# Reading a minibinder's interface with a Caulobacterales DUF1579 protein

The target is a DUF1579 domain-containing protein from Caulobacterales: MLKLVGLSAVMALAATTAQAQVATKPLAEGGPCAYADVVGLWKSQVLRSDEPGVENLAAIAPQDYMRFRSDGEMMYFASTRDYPDVAAINARMDELDRADGDTYRAEIPSSGLLVLWRNGRPFQGFTCTVIAPREGRSVTILSEIEGQPYLRRVQTRLD

The starting design is an 83-residue minibinder: SLGGMSPEEILEELRDRIRKQRTTLIKVVARPKGKETREELVARFDLKSPNQADIRRQLNAFLDRLQRMKDEGIELDIMWRIS

A model of the two together, with the target as the first chain:
């Protein structure tokens, strides 16, 4: 149903089902996330979803951002606006968070299980894999756990 | 872990919450270009409606409204889906 944030997985097809073979430089095989791996600001992209409306929302608002702080605070939004830098994105997230009134937190209670909490209750869970190359930006892959509508995201570290 | 729950208990709570979830919300903050005034749009969809075709139509109408606002130059920030 409508648990969304969205983006089309079409560009993930351009990264191709040969995705593991596409690396033009060697990358370490990804592993399960620890919380320290997710701390930071991420540009997010929906690779695939079977949830109605997700792809349409992603097309409307393709500037999709997720942030995790070291103290467990987290925030998310997707925008029609292309923000110029990390500082602008962070400032907008802080503004939206103040206006929203809800408290969002994240934790990794076991290796590779990322859980999002809203107002003291778990509301979303992901299997989380990190690829942290020696050069270039870290990537995380989030796949919603069993029992939720299918959703997979790829995220690239911005900061 | 937050709330003192084991990973297994968290997974059980997530699965139980999803099974019991009745509605979902899409909250959008809209800002007309060049203005500081903002408008919140909230759409609620009944996940368990016996008429899923009607829910789909309502969703599509909401998405069409968002696309029209974007085409008119209104900046949209799509926040959380909530139940």
């Amino acid at each position: 149903m409508l648990k969304l944030v969205g983006l089309s997985a079409v560009m993930a097809l351009a990264a191709t089902t040969a995705q593991a073979q596409v690396a033009t430089k060697p990358l370490a095989e990804g592993g399960p996330c620890a919380y320290a791996d997710v701390v930071g600001l991420w540009k997010s992209q929906v690779l695939r979803s079977d949830e109605p409306g997700v792809e349409n929302l992603a097309a409307i608002a393709p500037q999709d951002y997720m942030r995790f702080r070291s103290d467990g605070e987290m925030m998310y939004f997707a925008s029609t606006r292309d923000y110029p830098d990390v500082a602008a994105i962070n400032a907008r997230m802080d503004e939206l968070d103040r206006a929203d009134g809800d408290t969002y937190r994240a934790e990794i209670p076991s290796s590779g299980l990322l859980v999002l909490w809203r107002n003291g209750r778990p509301f979303q869970g992901f299997t989380c894999t990190v690829i942290a190359p020696r050069e270039g930006r870290s990537v995380t892959i989030l796949s919603e756990i069993e029992g939720q509508p299918y959703l997979r995201r790829v995220q690239t570290r911005l900061d | 872990s937050l709330g003192g729950m084991s990973p297994e208990e968290i997974l059980e709570e997530l699965r139980d919450r999803i099974r019991k979830q009745r509605t979902t919300l899409i909250k959008v903050v809209a800002r007309p270009k060049g203005k500081e005034t903002r408008e919140e749009l909230v759409a609620r969809f009944d996940l368990k409606s016996p008429n899923q075709a009607d829910i789909r139509r309502q969703l599509n109408a909401f998405l069409d409204r968002l696309q029209r606002m974007k085409d008119e130059g209104i900046e949209l920030d799509i926040m959380w889906r909530i139940s």

The binder's strand 3 pairs its backbone with target A78 and T80. Its helix 1 lies across a largely nonpolar patch that includes target L113, V115, W117 and P122, while its helix 2 covers the stretch from target P52 to I60.

All structures and mutation effects here are computed predictions rather than measurements. Each mutant is built on, and compared with, the baseline, meaning the best design so far. Residues belong to the binder unless marked as the target's.

## The two helices

The E13N+I55M variant should bind the target more tightly than the starting baseline. In helix 1, N13 gives up glutamate's salt bridge to target R121 but stays against target P122. In helix 2, M55 just reaches target P52, where isoleucine had no stable contact. The binder also shifts, adding a hydrogen bond from D77 to target Y83 and a contact between I78 and target L57. Neither mutation can be credited alone, and both carry forward.

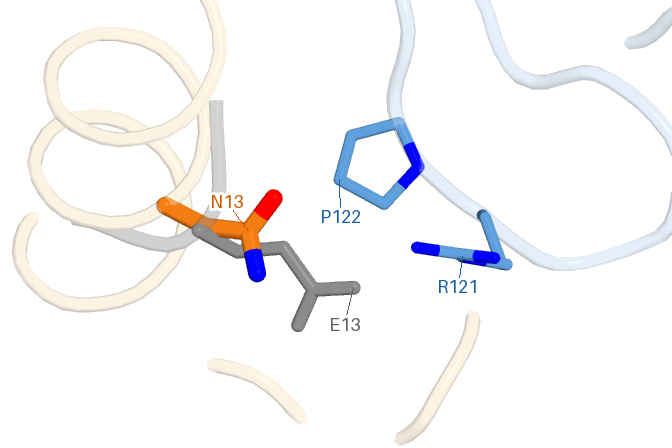
E13N beside target R121 and P122, with the old side chain gray, the new one orange and target residues blue. These views use one predicted model apiece and draw its polar contacts as dashes; a bond that most other predictions lack is treated as absent in the text.

R15Q is likely neutral for binding, relative to the new baseline. The helix 1 arginine rests against target E146, while the shorter glutamine finds no lasting partner, so that contact appears dispensable. Neutral mutants like this one are not kept.

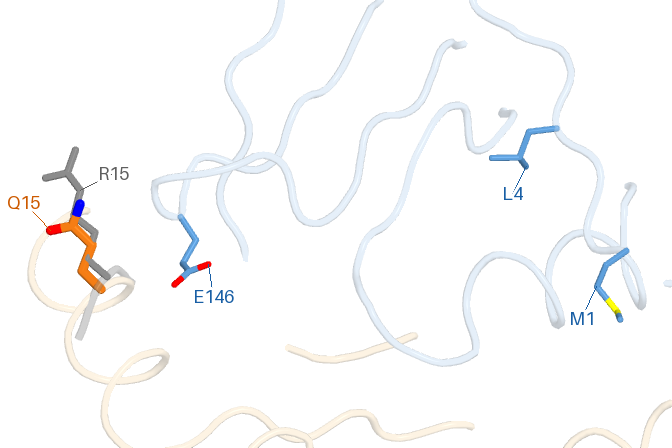
R15Q with target M1, L4 and E146.

D54E is likely a wash. Neither acid engages the target from this helix 2 position. The salt bridge between R38 and target E95 disappears at no evident cost.

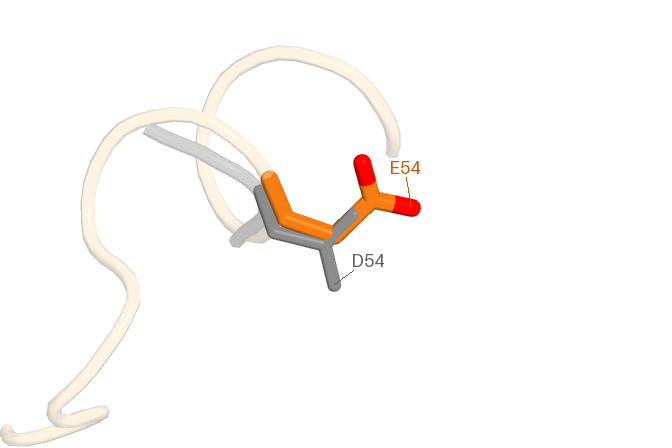
D54E, with no target residue near enough to draw.

The R17M+L59S variant should bind less tightly than the baseline and is dropped. In helix 1, M17 trades a hydrogen bond to the backbone of target P122 for nonpolar contact with target P122 and F123. In helix 2, the small, polar S59 loses leucine's hold on target P52. The links from D77 to target Y83 and from I78 to target L57 also go. This pair alone cannot show which mutation is responsible.

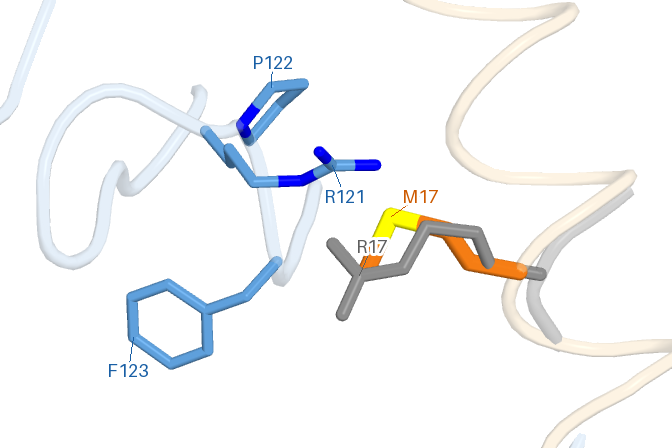
R17M near target R121, P122 and F123.

## The start of strand 3 and the middle of helix 1

E75Y is likely neutral for binding compared with the baseline. The strand 3 glutamate only grazes target T80 and R81, whereas tyrosine lies against that arginine. Aromatic rings often suit arginine, but no net benefit appears here.

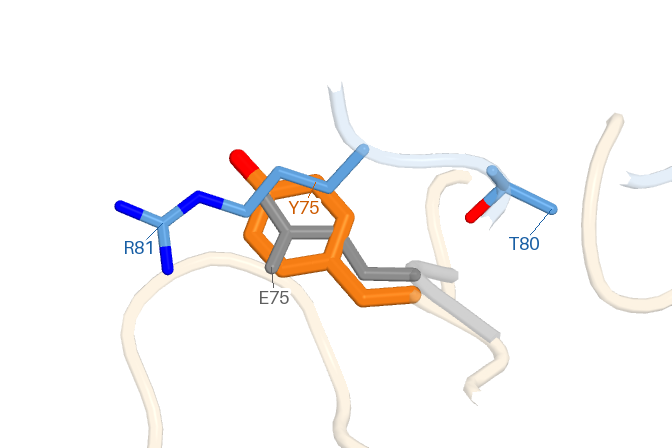
E75Y beside target T80 and R81.

R15F likely makes little difference. The ring meets target L113 and I145 in place of arginine's contact with target E146. Those partners suit phenylalanine, but L2 leaves target W117 and I10 leaves target P109, so the packing may simply be redistributed.

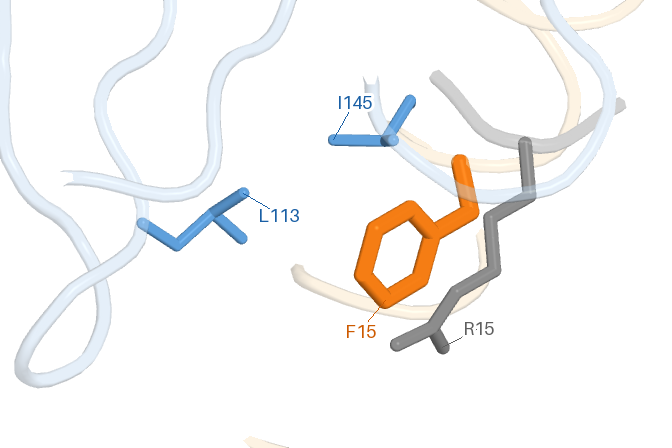
R15F with target L113 and I145, the old binder overlaid on the new pose.

The I18L+D77M variant should bind about as well as the baseline. In helix 1, I18 sits against target E146, while L18 only skims target E144 and E146. In strand 3, M77 gives up hydrogen bonds to target S79 and Y83 and a salt bridge to target R92, and lies along target F77, R92 and L96. Nonpolar contact may be compensating for the polar network, though the mutations are not separated.

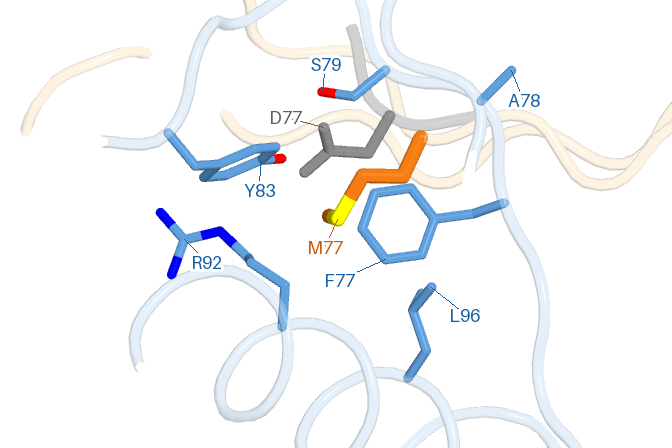
D77M among target F77, S79, Y83, R92 and L96.

L76T is likely detrimental to binding relative to the baseline, which stays in place. The backbone hydrogen bonds from strand 3 to target S79 and T80 survive, but the shorter threonine loses leucine's packing against target T80. K70 also loses its hydrogen bond to target A59, and K27 its salt bridge to target D102. This suggests that side-chain fit matters even when strand pairing is intact.

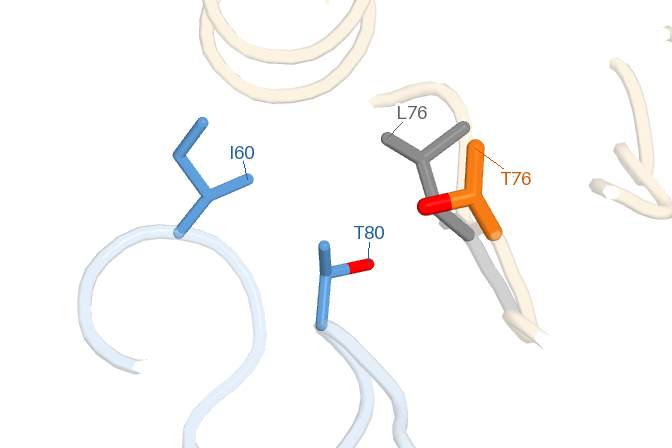
L76T near target I60 and T80.

L14M+L25M likely leaves binding unchanged. In helix 1, M14 keeps target P122, Q124 and I145 as neighbours and exchanges target F123 for G125. In strand 1, M25 brushes target R118, where leucine had no steady partner. Methionine seems an adequate nonpolar stand-in for leucine in this pair.

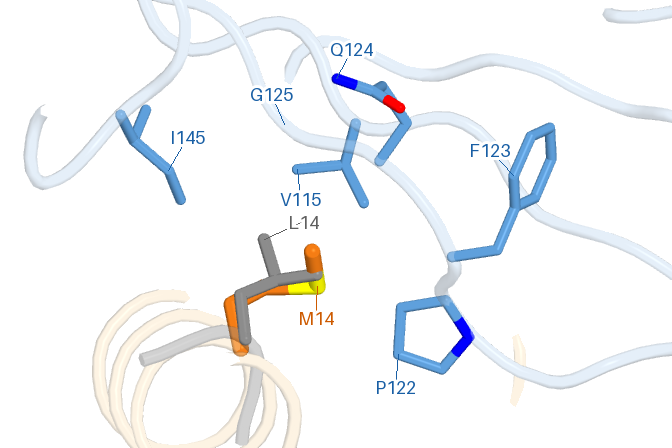
L14M among target P122, F123, Q124, G125 and I145.

## Where helix 2 and strand 3 meet target residues 52 to 61

The I78M variant should match the baseline in affinity. The strand 3 backbone still bonds to target A78, and the side chain stays on target A61 while moving from target L57 to I60. One aliphatic contact apparently substitutes for another.

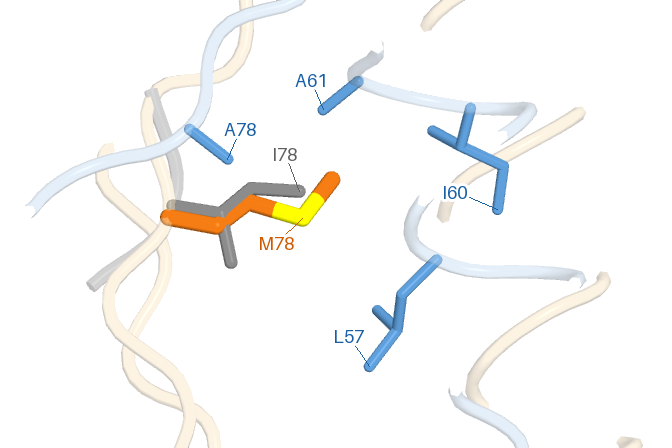
I78M with target L57, I60, A61 and A78.

L59S alone is likely harmful to binding relative to the baseline and is not kept. Serine again loses contact with target P52. The binder shifts, and the losses include the D77 hydrogen bond to target Y83 and the M79 contact with target M75. Leucine against the proline ring may help seat helix 2, and its removal could be enough to explain the R17M+L59S result.

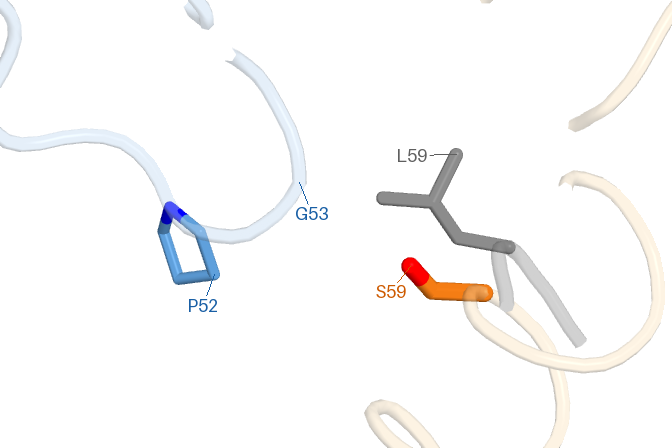
L59S beside target P52 and G53.

K70N+I78Y is likely a setback and is discarded. The long helix 2 lysine hydrogen-bonds to the backbone of target A59 and I60 and leans on target I60 and T80, but asparagine retains only the last contact. Y78 preserves strand pairing and its contact with target L57, while trading target A61 for A78. Lost reach at 70, added bulk at 78 or both could be responsible.

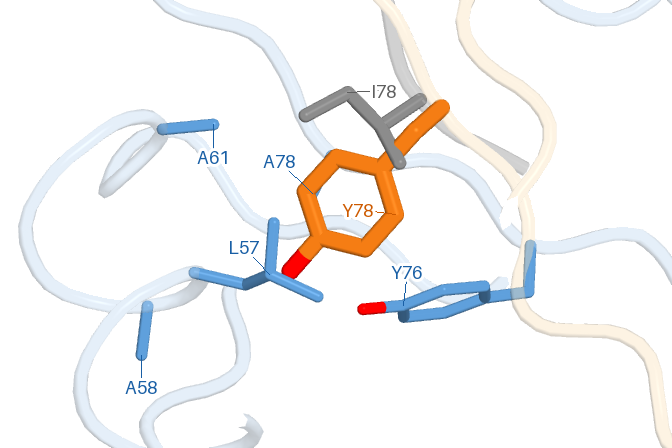
I78Y among target L57, A58, A61, Y76 and A78.

## The ends of helix 1 and its flanking loops

The S1Y variant should bind as well as the baseline. Both residues make only glancing contact with target E107, so the ring seems to find little to use at the chain's tip.

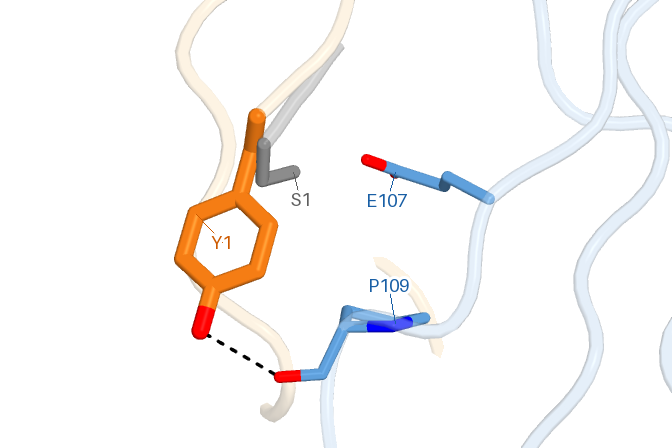
S1Y near target E107 and P109.

E8I+R22L is likely neutral for binding against the baseline. Position 8, in helix 1, has no persistent target contact either way. In the following loop, L22 replaces a salt bridge to target E144 with nonpolar contact to target P149, plausibly an even exchange.

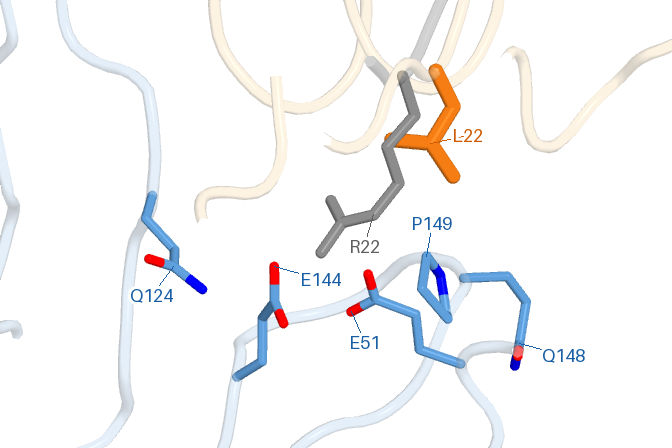
R22L with target E51, E144, Q148 and P149.

L2P is likely a wash. Proline has no amide hydrogen, and this loop position loses its backbone hydrogen bond to target E107. It still nestles against target E107 and W117, which appears sufficient.

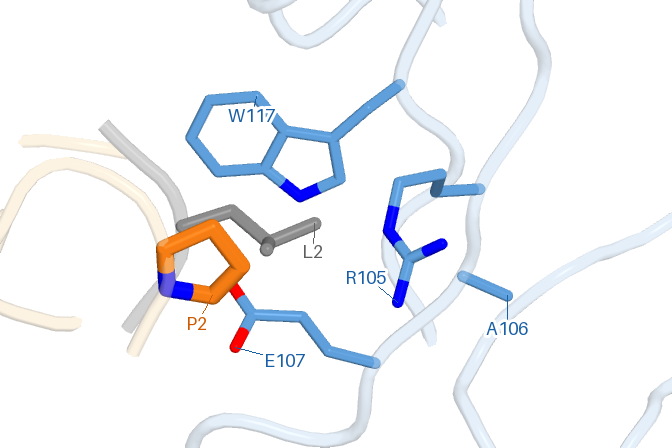
L2P beside target R105, A106, E107 and W117.

## Along strand 3

The R81F variant should bind more tightly than the baseline, and it becomes the new one. Arginine scarcely reaches target F123, whereas phenylalanine settles among target Y76, Y104 and F123. M79 also gains contact with both target tyrosines, and K27 forms a hydrogen bond to target Y104. This single mutation accounts for the predicted gain, probably because an uncharged ring fits the aromatic cluster better than a flexible, charged chain.

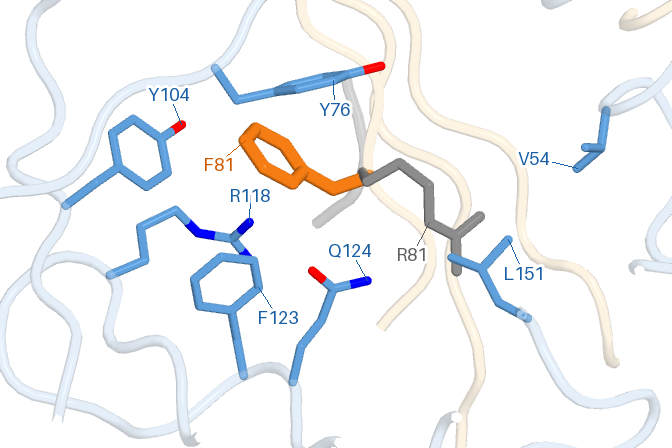
R81F among target residues including Y76, Y104 and F123.

E75Y+I78L is likely neutral for binding relative to this baseline. Y75 again lies against target R81. L78 keeps isoleucine's contact with target A61 and its backbone bond to target A78, consistent with a position that accepts several medium-sized aliphatic residues.

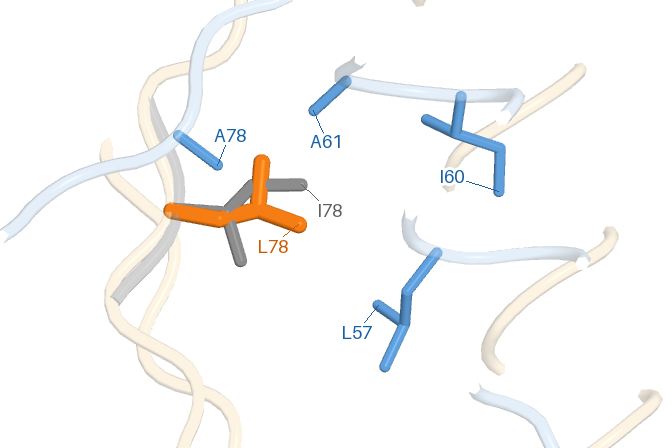
I78L with target L57, I60, A61 and A78.

W80E is likely a step backward and is rejected. Tryptophan spans target V46, V54, L57 and Y76 and hydrogen-bonds to that tyrosine. Glutamate retains only target L57, and neighbouring M79 loses target Y76. The probable cost is removing a broad ring while placing a charge in nonpolar surroundings.

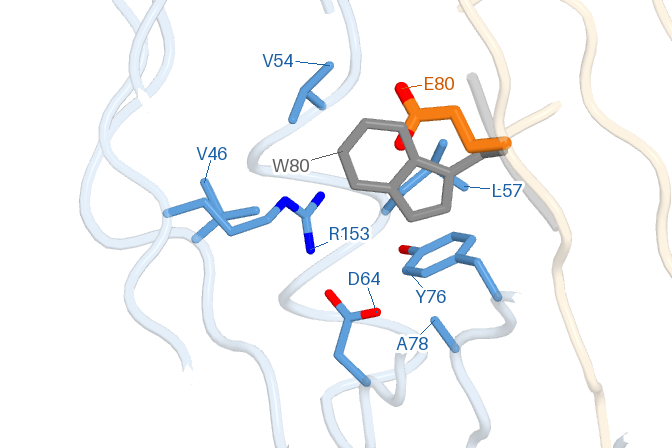
W80E among target residues including V46, V54, L57 and Y76.

## The whole interface

The best design carries E13N+I55M+R81F and is predicted to bind far better than the start: SLGGMSPEEILENLRDRIRKQRTTLIKVVARPKGKETREELVARFDLKSPNQADMRRQLNAFLDRLQRMKDEGIELDIMWFIS

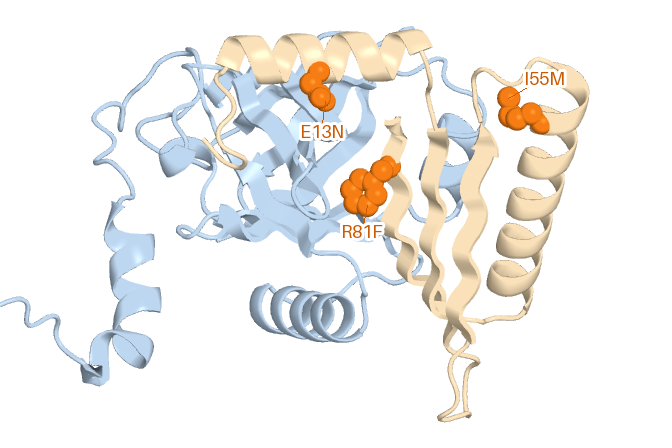
The final complex, with the target pale blue, the binder pale orange and side chains that differ from the start as orange spheres.

The predictions favor a binder whose strand 3 pairs with target A78 and T80 and presents substantial nonpolar side chains: leucine at 76, isoleucine, leucine or methionine at 78, tryptophan at 80, and phenylalanine at 81 for the target's aromatic cluster. On helix 2, they favor leucine at 59 against target P52. N13 and M55 are supported only as a pair.

Helix 1 covers its patch with nonpolar residues such as L14, while positions 1, 2, 15, 54 and 75 tolerate the replacements tried without predicted gain. The changes to avoid, by these predictions, are small polar residues at 59 or 76, an acid at 80, a return to arginine at 81, and shortening K70 while putting tyrosine at 78.